# Nanobody mutations against a DUF1722 domain-containing protein

The target was a DUF1722 domain-containing protein from Gammaproteobacteria.

Target sequence: MESLSECYFVEMMRILKIRATRKNHVNVLQHLQGFLKNDIDKEDKAELVETILQYREGLVPLIVPIVLMRHHFRRHPKPFVNNCKYLAPHPSELTLLNTL

Starting nanobody, numbered sequentially along the chain: QVQLVESGGGLVQAGGSLRLSCAASRRTSSIYVNAWFRQAPGKEREFVAKIFRKSGITTYGDSVKGRFTISRDNAEYLVYLQMDSLKPEDTAVYYCAAKDFRKGIFNFDEYDYWGQGTQVTVSS

All structures and outcomes described here were predicted by computer modelling and remain untested by experiment.

## I31->V/F106->M

In the starting nanobody, the first parent, I31 in CDR1 grazed target E43, and F106 in CDR3 lay against target A46 and V49. For the binder carrying I31->V/F106->M, predicted association was on par with the parent, which was kept. V31 remained peripheral and M106 found no lasting partner, suggesting that the ring at 106 was dispensable here.

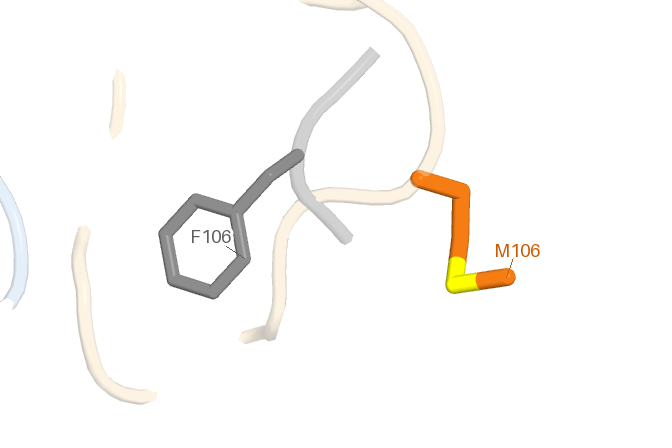
F106->M, with the old binder overlaid on the new pose, the old side chain gray and the new orange; target residues, blue elsewhere, are too distant to appear. Here and below, any dashes link polar atoms that lie close in one sampled model; the discussion ignores those that don't recur across predictions.

## K54->A/S55->H

In CDR2, K54 formed salt bridges with target D41 and D44, while S55 hydrogen-bonded to target E47. Carrying K54->A/S55->H, the binder was predicted to attach far less firmly, and the mutant was dropped. It could not be placed reliably. Lost charge pairing, crowding by histidine, or both may have been responsible.

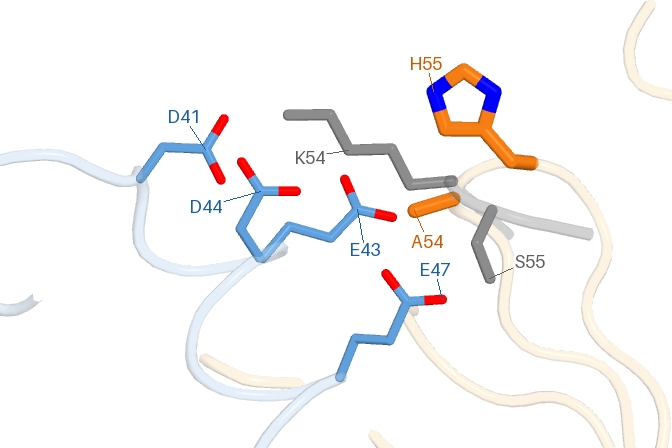
K54->A/S55->H overlaid on the parent's pose, beside target D41, E43, D44 and E47.

## T59->Q/F106->G

T59 in CDR2 hydrogen-bonded to target Q54 and touched target L59; binder F106 covered target A46 and V49. With T59->Q/F106->G, modelled binding was essentially unaffected, and the parent stayed. Glutamine preserved both contacts of threonine. Binder I105 took over the packing against target A46 and V49, perhaps compensating for the missing ring.

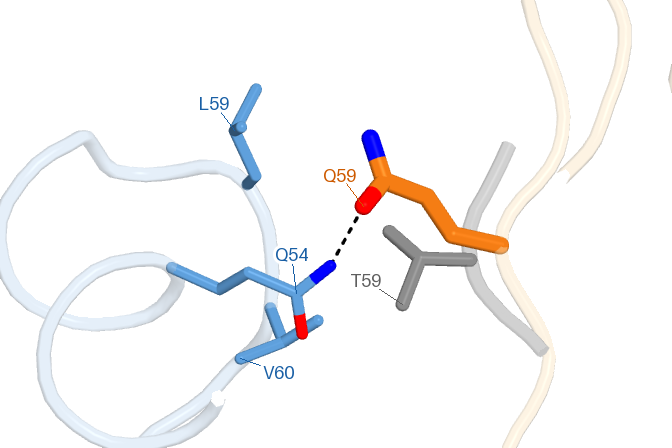
T59->Q with target Q54, L59 and V60.

## F101->S/F106->W

In CDR3, F101 rested against target K42 and E43, and F106 against target A46 and V49. For F101->S/F106->W, computed association was comparable to that of the parent, which was retained. S101 hydrogen-bonded to both of its predecessor's partners, possibly offsetting the lost bulk, and W106 touched target V49. Binder R53 lost its salt bridge to target E43 but, like binder K54, gained a backbone hydrogen bond with target E47.

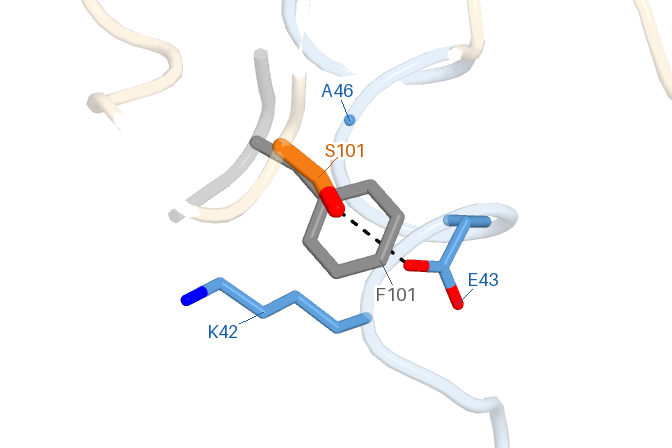
F101->S with target K42, E43 and A46.

## F52->L/S55->G

F52 in CDR2 lay across target helix residues E47, E50 and Q54, and binder S55 hydrogen-bonded to the same E47. Carrying F52->L/S55->G, the binder was expected to hold far less firmly and was set aside. No dependable binding geometry emerged. Glycine removed a hydroxyl and may have loosened the loop, but its effect could not be separated from that of leucine.

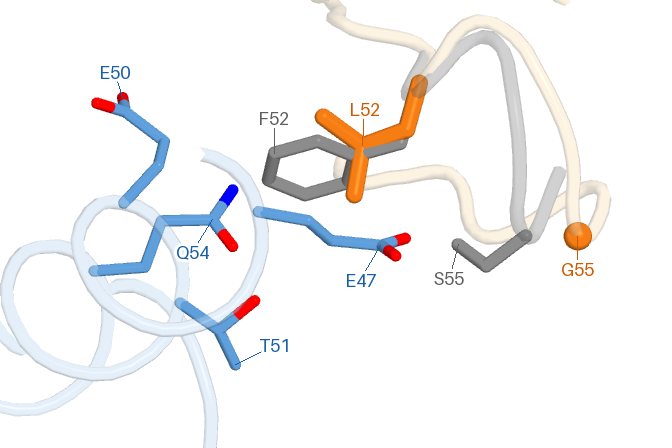
F52->L/S55->G superimposed on the parent's pose, with target E47, E50, T51 and Q54.

## Y32->L/F52->K

Y32 in CDR1 contacted target E43, A46 and E47, adjoining the patch under binder F52. With Y32->L/F52->K, predicted binding suffered severely, and the parent stood. The mutant's position was uncertain. Removing two rings may have cost more packing than a lysine could repay, even near acidic residues.

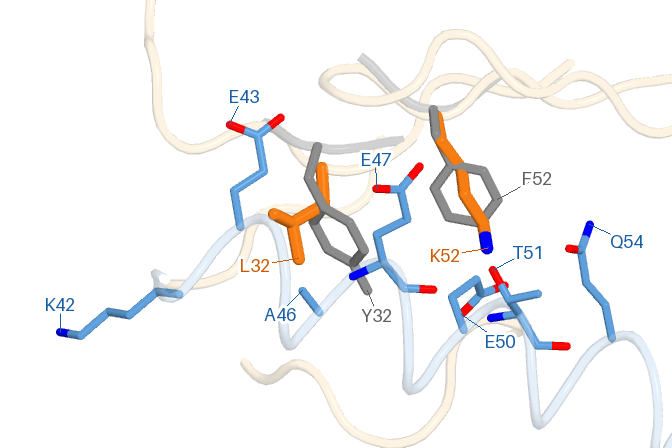
Y32->L/F52->K overlaid on the parent's pose, near target E43, A46, E47, E50 and Q54.

## V33->K/F52->V

V33 in CDR1 only brushed target E50, one of the partners of binder F52. For V33->K/F52->V, modelled association was strongly disfavored relative to the parent, and neither mutation was kept. No reliable complex was obtained. Valine may have been too short at 52, or lysine may have crowded binder K50 and K99, which already paired with target E50.

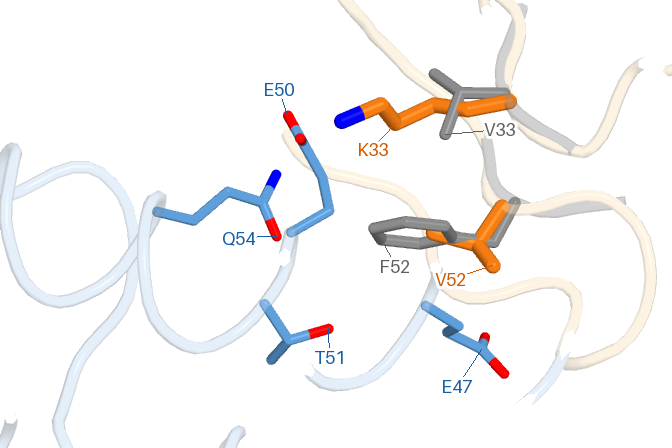
V33->K/F52->V placed in the parent's pose, with target E47, E50, T51 and Q54.

## T59->V/F106->P

Binder T59 made a hydrogen bond to target Q54 beside target L59, and binder F106 met target A46 and V49. Carrying T59->V/F106->P, the binder was predicted to attach more firmly and became the parent.

V59 gave up the hydrogen bond and nestled against target L59 and V60, while P106 made no persistent contact. Valine resembles threonine in shape but is wholly nonpolar in its side chain, which plausibly suited this hydrophobic target loop. Proline may also have stiffened CDR3, so neither mutation could be credited alone.

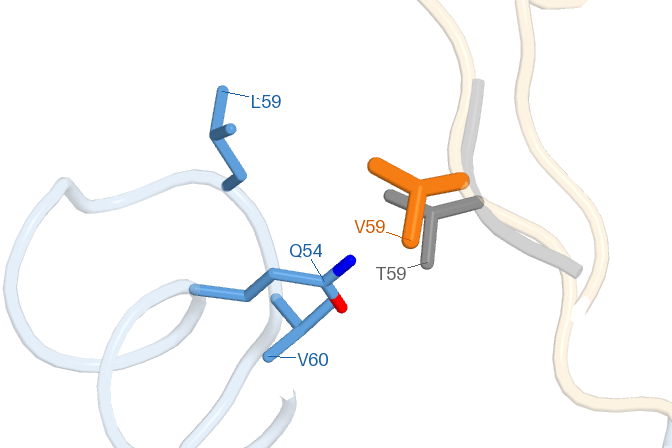
T59->V with target Q54, L59 and V60.

## K54->R/F101->A

Binder K54 paired with target D41 and D44, and binder F101 leaned on target K42 and E43. With K54->R/F101->A, computed binding was about the same, and the parent remained. Arginine kept both salt bridges and added one to target E43, while binder R53 lost its own to that residue. A101 still touched both partners. The charge pairing seemed to have been redistributed with little net effect.

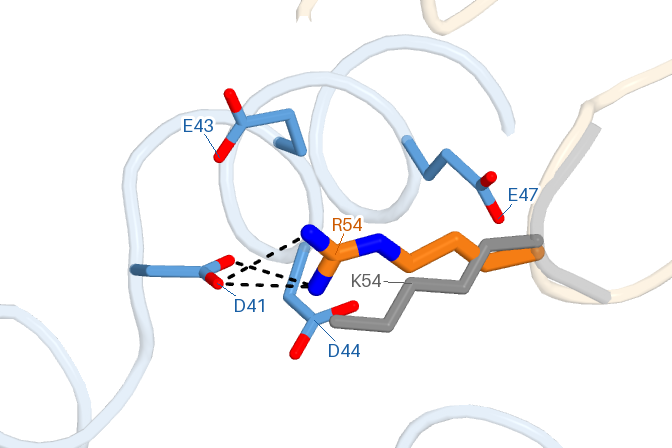
K54->R with target D41, E43, D44 and E47.

## I105->V/F108->Y

In the parent's CDR3, I105 covered target A46 and V49, and F108 spanned target L53, Q54, E57 and L59. For I105->V/F108->Y, predicted association was level with the parent, so the mutant was not adopted. V105 lost steady contact, and Y108 retained only target E57 and L59. The contacts did not explain why these losses were tolerated.

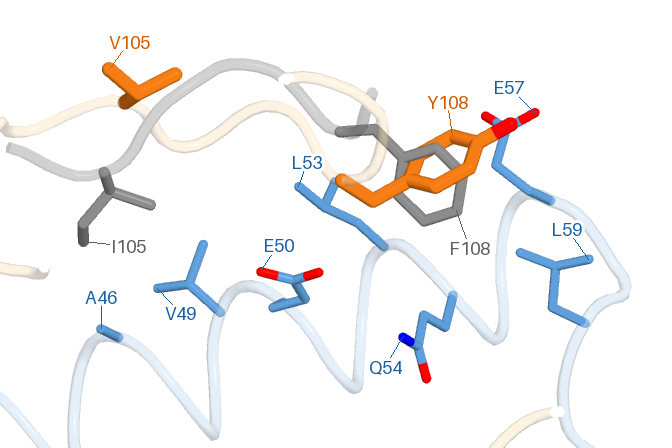
I105->V/F108->Y near target A46, V49, L53, Q54, E57 and L59.

## F101->A/I105->V

Binder F101 touched target K42 and E43, and binder I105 touched target A46 and V49. Carrying F101->A/I105->V, the binder was expected to attach less firmly and was discarded. Both smaller residues kept their partners, but binder R53 lost its salt bridge to target E43, and binder F108 left target L53. Each mutation had been tolerated in another pairing, so trimming both may have left CDR3 with too little support.

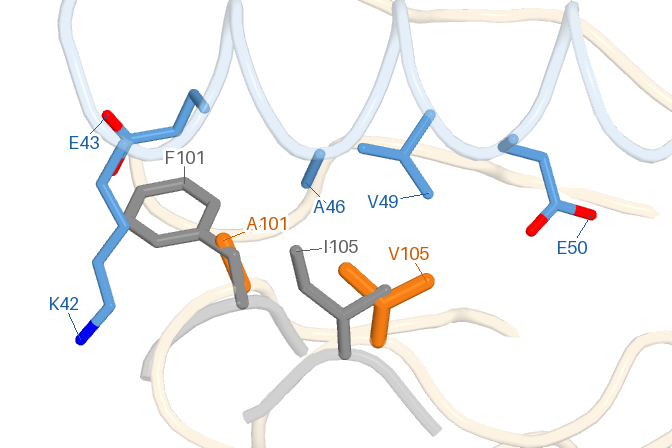
F101->A/I105->V with target K42, E43, A46, V49 and E50.

## V59->F/F101->V

Binder V59 sat against target L59 and V60, and binder F101 against target K42 and E43. With V59->F/F101->V, modelled binding suffered, and the parent was kept. The new contacts could not be assigned with confidence. Phenylalanine may have been too bulky at 59, or branched valine awkward at 101.

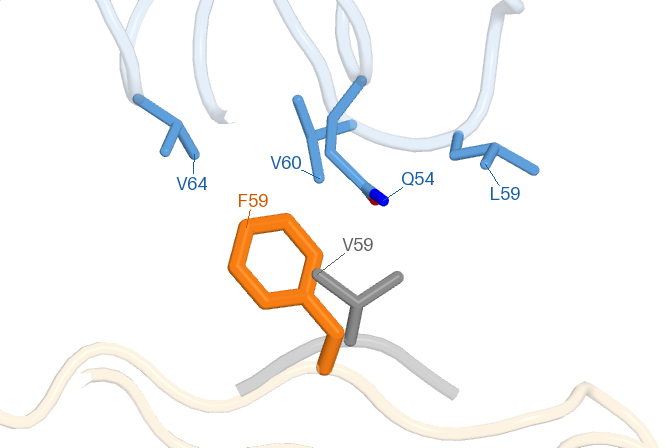
V59->F with target Q54, L59, V60 and V64.

## K99->I/I105->V

K99 in CDR3 formed a salt bridge with target E50, and binder I105 lay on target A46 and V49. For K99->I/I105->V, computed association was heavily disfavored, and the mutant went no further. Its placement was unresolved. Because V105 had appeared in mutants that fared less badly, loss of the lysine's charge pairing was the likelier main cause.

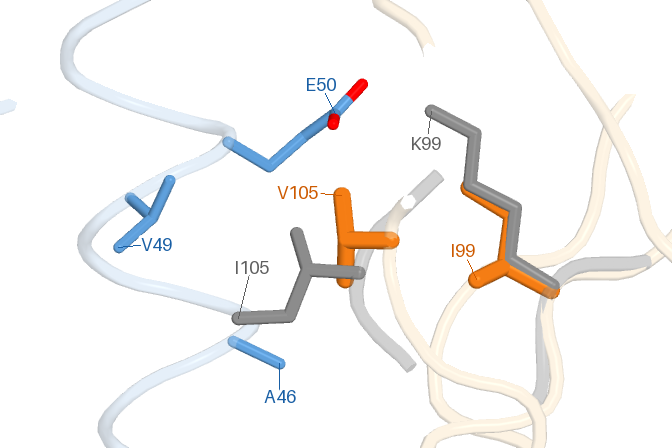
K99->I/I105->V overlaid on the parent's pose, with target A46, V49 and E50.

## K54->D/I105->M

Binder K54 faced target D41, E43 and D44, while binder I105 met target A46 and V49. Carrying K54->D/I105->M, the binder was predicted to attach much less firmly and was dropped. No trustworthy arrangement was found. Aspartate was probably repelled by the acidic cluster, consistent with the earlier mutants bearing alanine or arginine at 54, although methionine could have contributed.

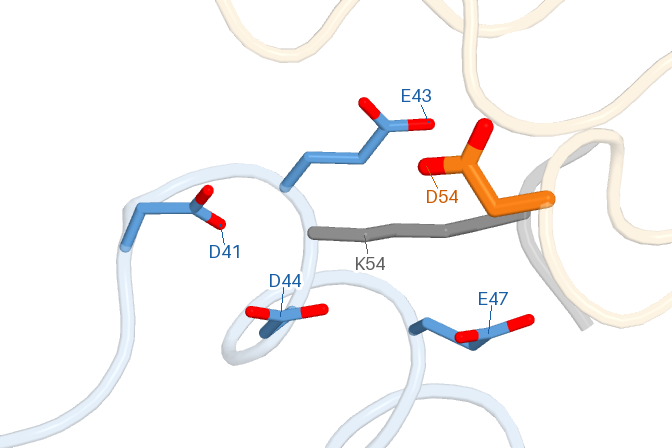
K54->D superimposed on the parent's pose, with target D41, E43, D44 and E47.

## F101->A/F108->W

Binder F101 met target K42 and E43 at one end of the helix, and binder F108 met target L53, Q54, E57 and L59 around the other. With F101->A/F108->W, predicted binding weakened, leaving the parent in place. The geometry was too uncertain to show why. Tryptophan may have fitted poorly just as alanine reduced support elsewhere.

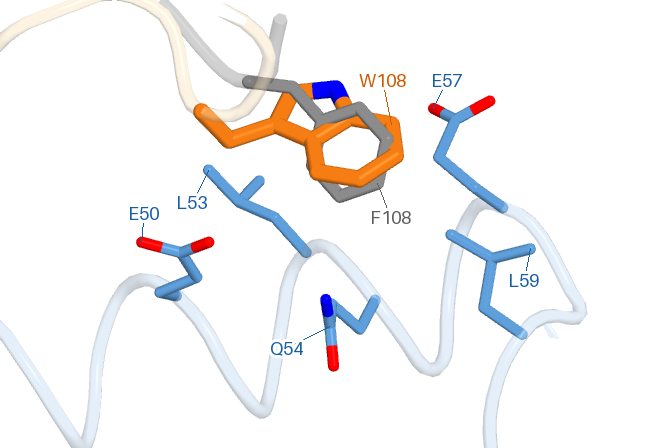
F108->W with target E50, L53, Q54, E57 and L59.

## Y32->F/F52->L

In this parent, Y32 touched target E43 and A46, and binder F52 touched target E47, E50 and Q54. For Y32->F/F52->L, modelled association was favored over the parent, and both mutations were carried forward.

F32 also reached target E47, while L52 kept target E47 and E50. Binder V33 now packed against target E50, and binder R53 and K54 gained backbone hydrogen bonds with target E47. The smaller side chains may have let both loops settle closer to the helix. Leucine was evidently acceptable here, which cast suspicion on the glycine in F52->L/S55->G, though the backgrounds differed.

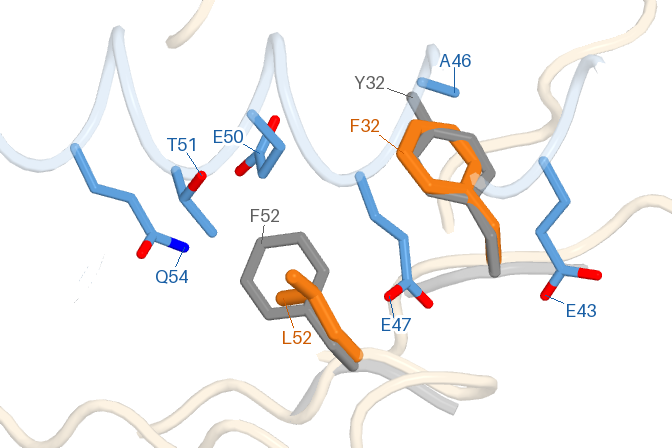
Y32->F/F52->L near target E43, A46, E47, E50 and Q54.

## L52->F/I105->V

Binder L52 now rested on target E47 and E50, and binder I105 on target V49. Carrying L52->F/I105->V, the binder was expected to hold less firmly and was not kept. The restored ring added target T51 and Q54, but binder V33's packing and the two new backbone hydrogen bonds disappeared, and V105 had no steady partner. The ring may have propped CDR2 away from the helix, with the shorter valine possibly adding to the cost.

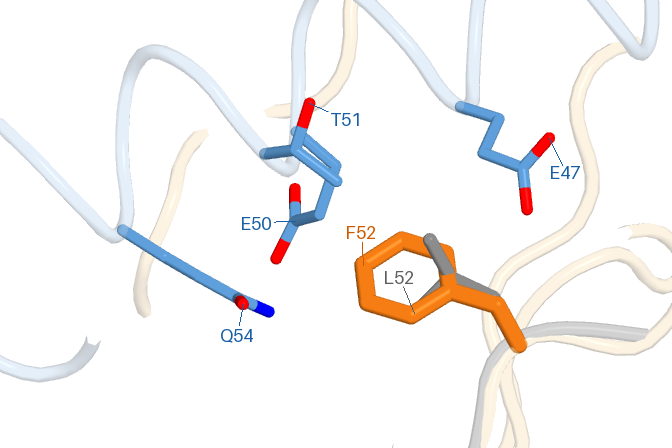
L52->F with target E47, E50, T51 and Q54.

## F32->W/I57->F

Binder F32 fitted against target E43, A46 and E47, and I57 in CDR2 touched target V64. With F32->W/I57->F, computed binding fell sharply, and the parent was retained. The mutant could not be positioned with confidence. Either enlargement may have overfilled a closely fitting interface.

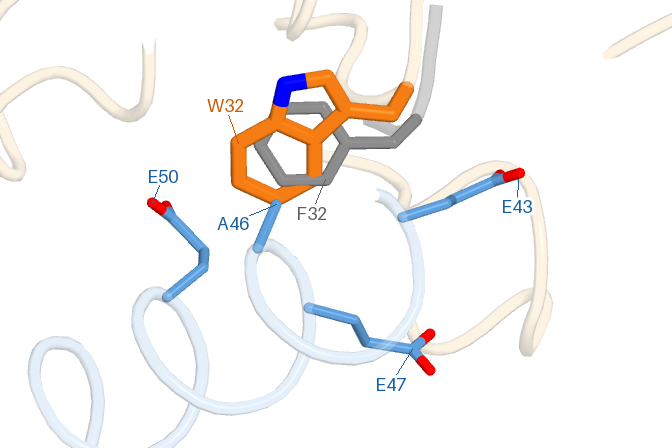
F32->W with target E43, A46, E47 and E50.

## P106->F/F108->L

Binder P106 had no lasting target contact, whereas binder F108 touched target L53, Q54, E57 and L59. For P106->F/F108->L, predicted association was favored over the parent, and the mutant replaced it. F106 regained target V49, and L108 kept all of its predecessor's partners except target L59. Since the ring at 106 had earlier seemed dispensable, any benefit from it may have depended on the smaller residue at 108.

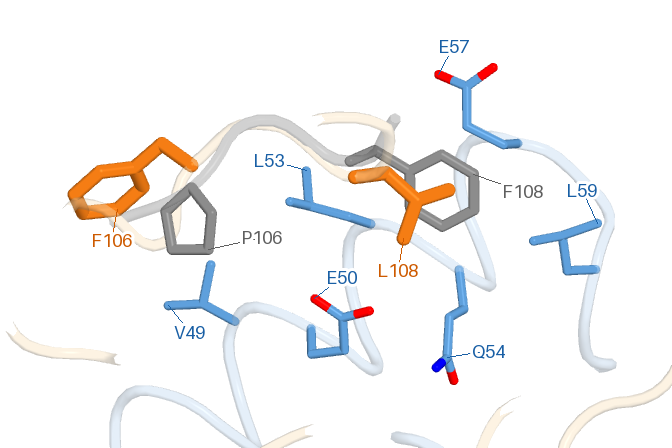
P106->F/F108->L near target V49, L53, Q54, E57 and L59.

## The resulting nanobody

The best design carried Y32->F/F52->L/T59->V/F108->L, with position 106 returned to phenylalanine. Its predicted binding was far better than that of the starting nanobody, and its interface was modelled with moderate confidence.

Final sequence: QVQLVESGGGLVQAGGSLRLSCAASRRTSSIFVNAWFRQAPGKEREFVAKILRKSGITVYGDSVKGRFTISRDNAEYLVYLQMDSLKPEDTAVYYCAAKDFRKGIFNLDEYDYWGQGTQVTVSS

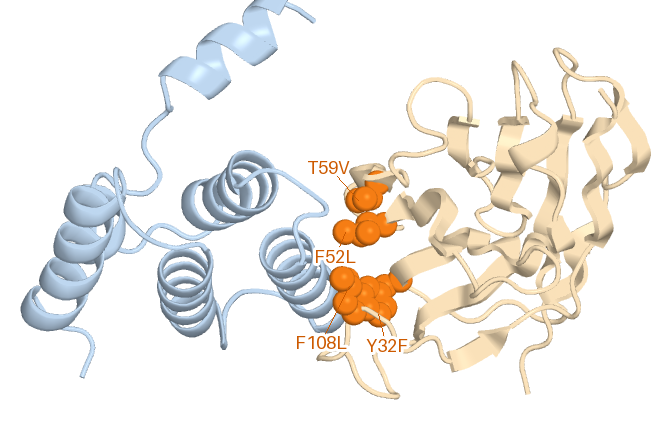
The whole final complex, with the target pale blue, the binder pale orange and the side chains that differ from the start as orange spheres.

## What this target wants from a binder

The predictions favored positive charges facing the target's acidic residues: binder K54 against target D41 and D44, binder R53 against target E43, and binder K50 and K99 against target E50. Arginine was tolerated at 54. Target E47 served as a hydrogen-bonding hub for binder R53, K54 and S55.

Around these polar contacts, the models favored nonpolar side chains of moderate size. Binder F32 and L52 lay along the helix, V59 met the target's hydrophobic loop, I105 and F106 shared target V49, and L108 covered target L53, Q54 and E57. Binder position 106 accepted varied residues, while 101 tolerated small ones only in some pairings.

The predictions argued against losing the positive charge at binder 54 or 99, replacing S55, putting lysine or valine at 52, or shrinking 101 and 105 together. Mutants with tryptophan at 32 or 108, or phenylalanine at 57 or 59, were also disfavored. Because every mutant carried two mutations, these preferences at single positions remained inferences.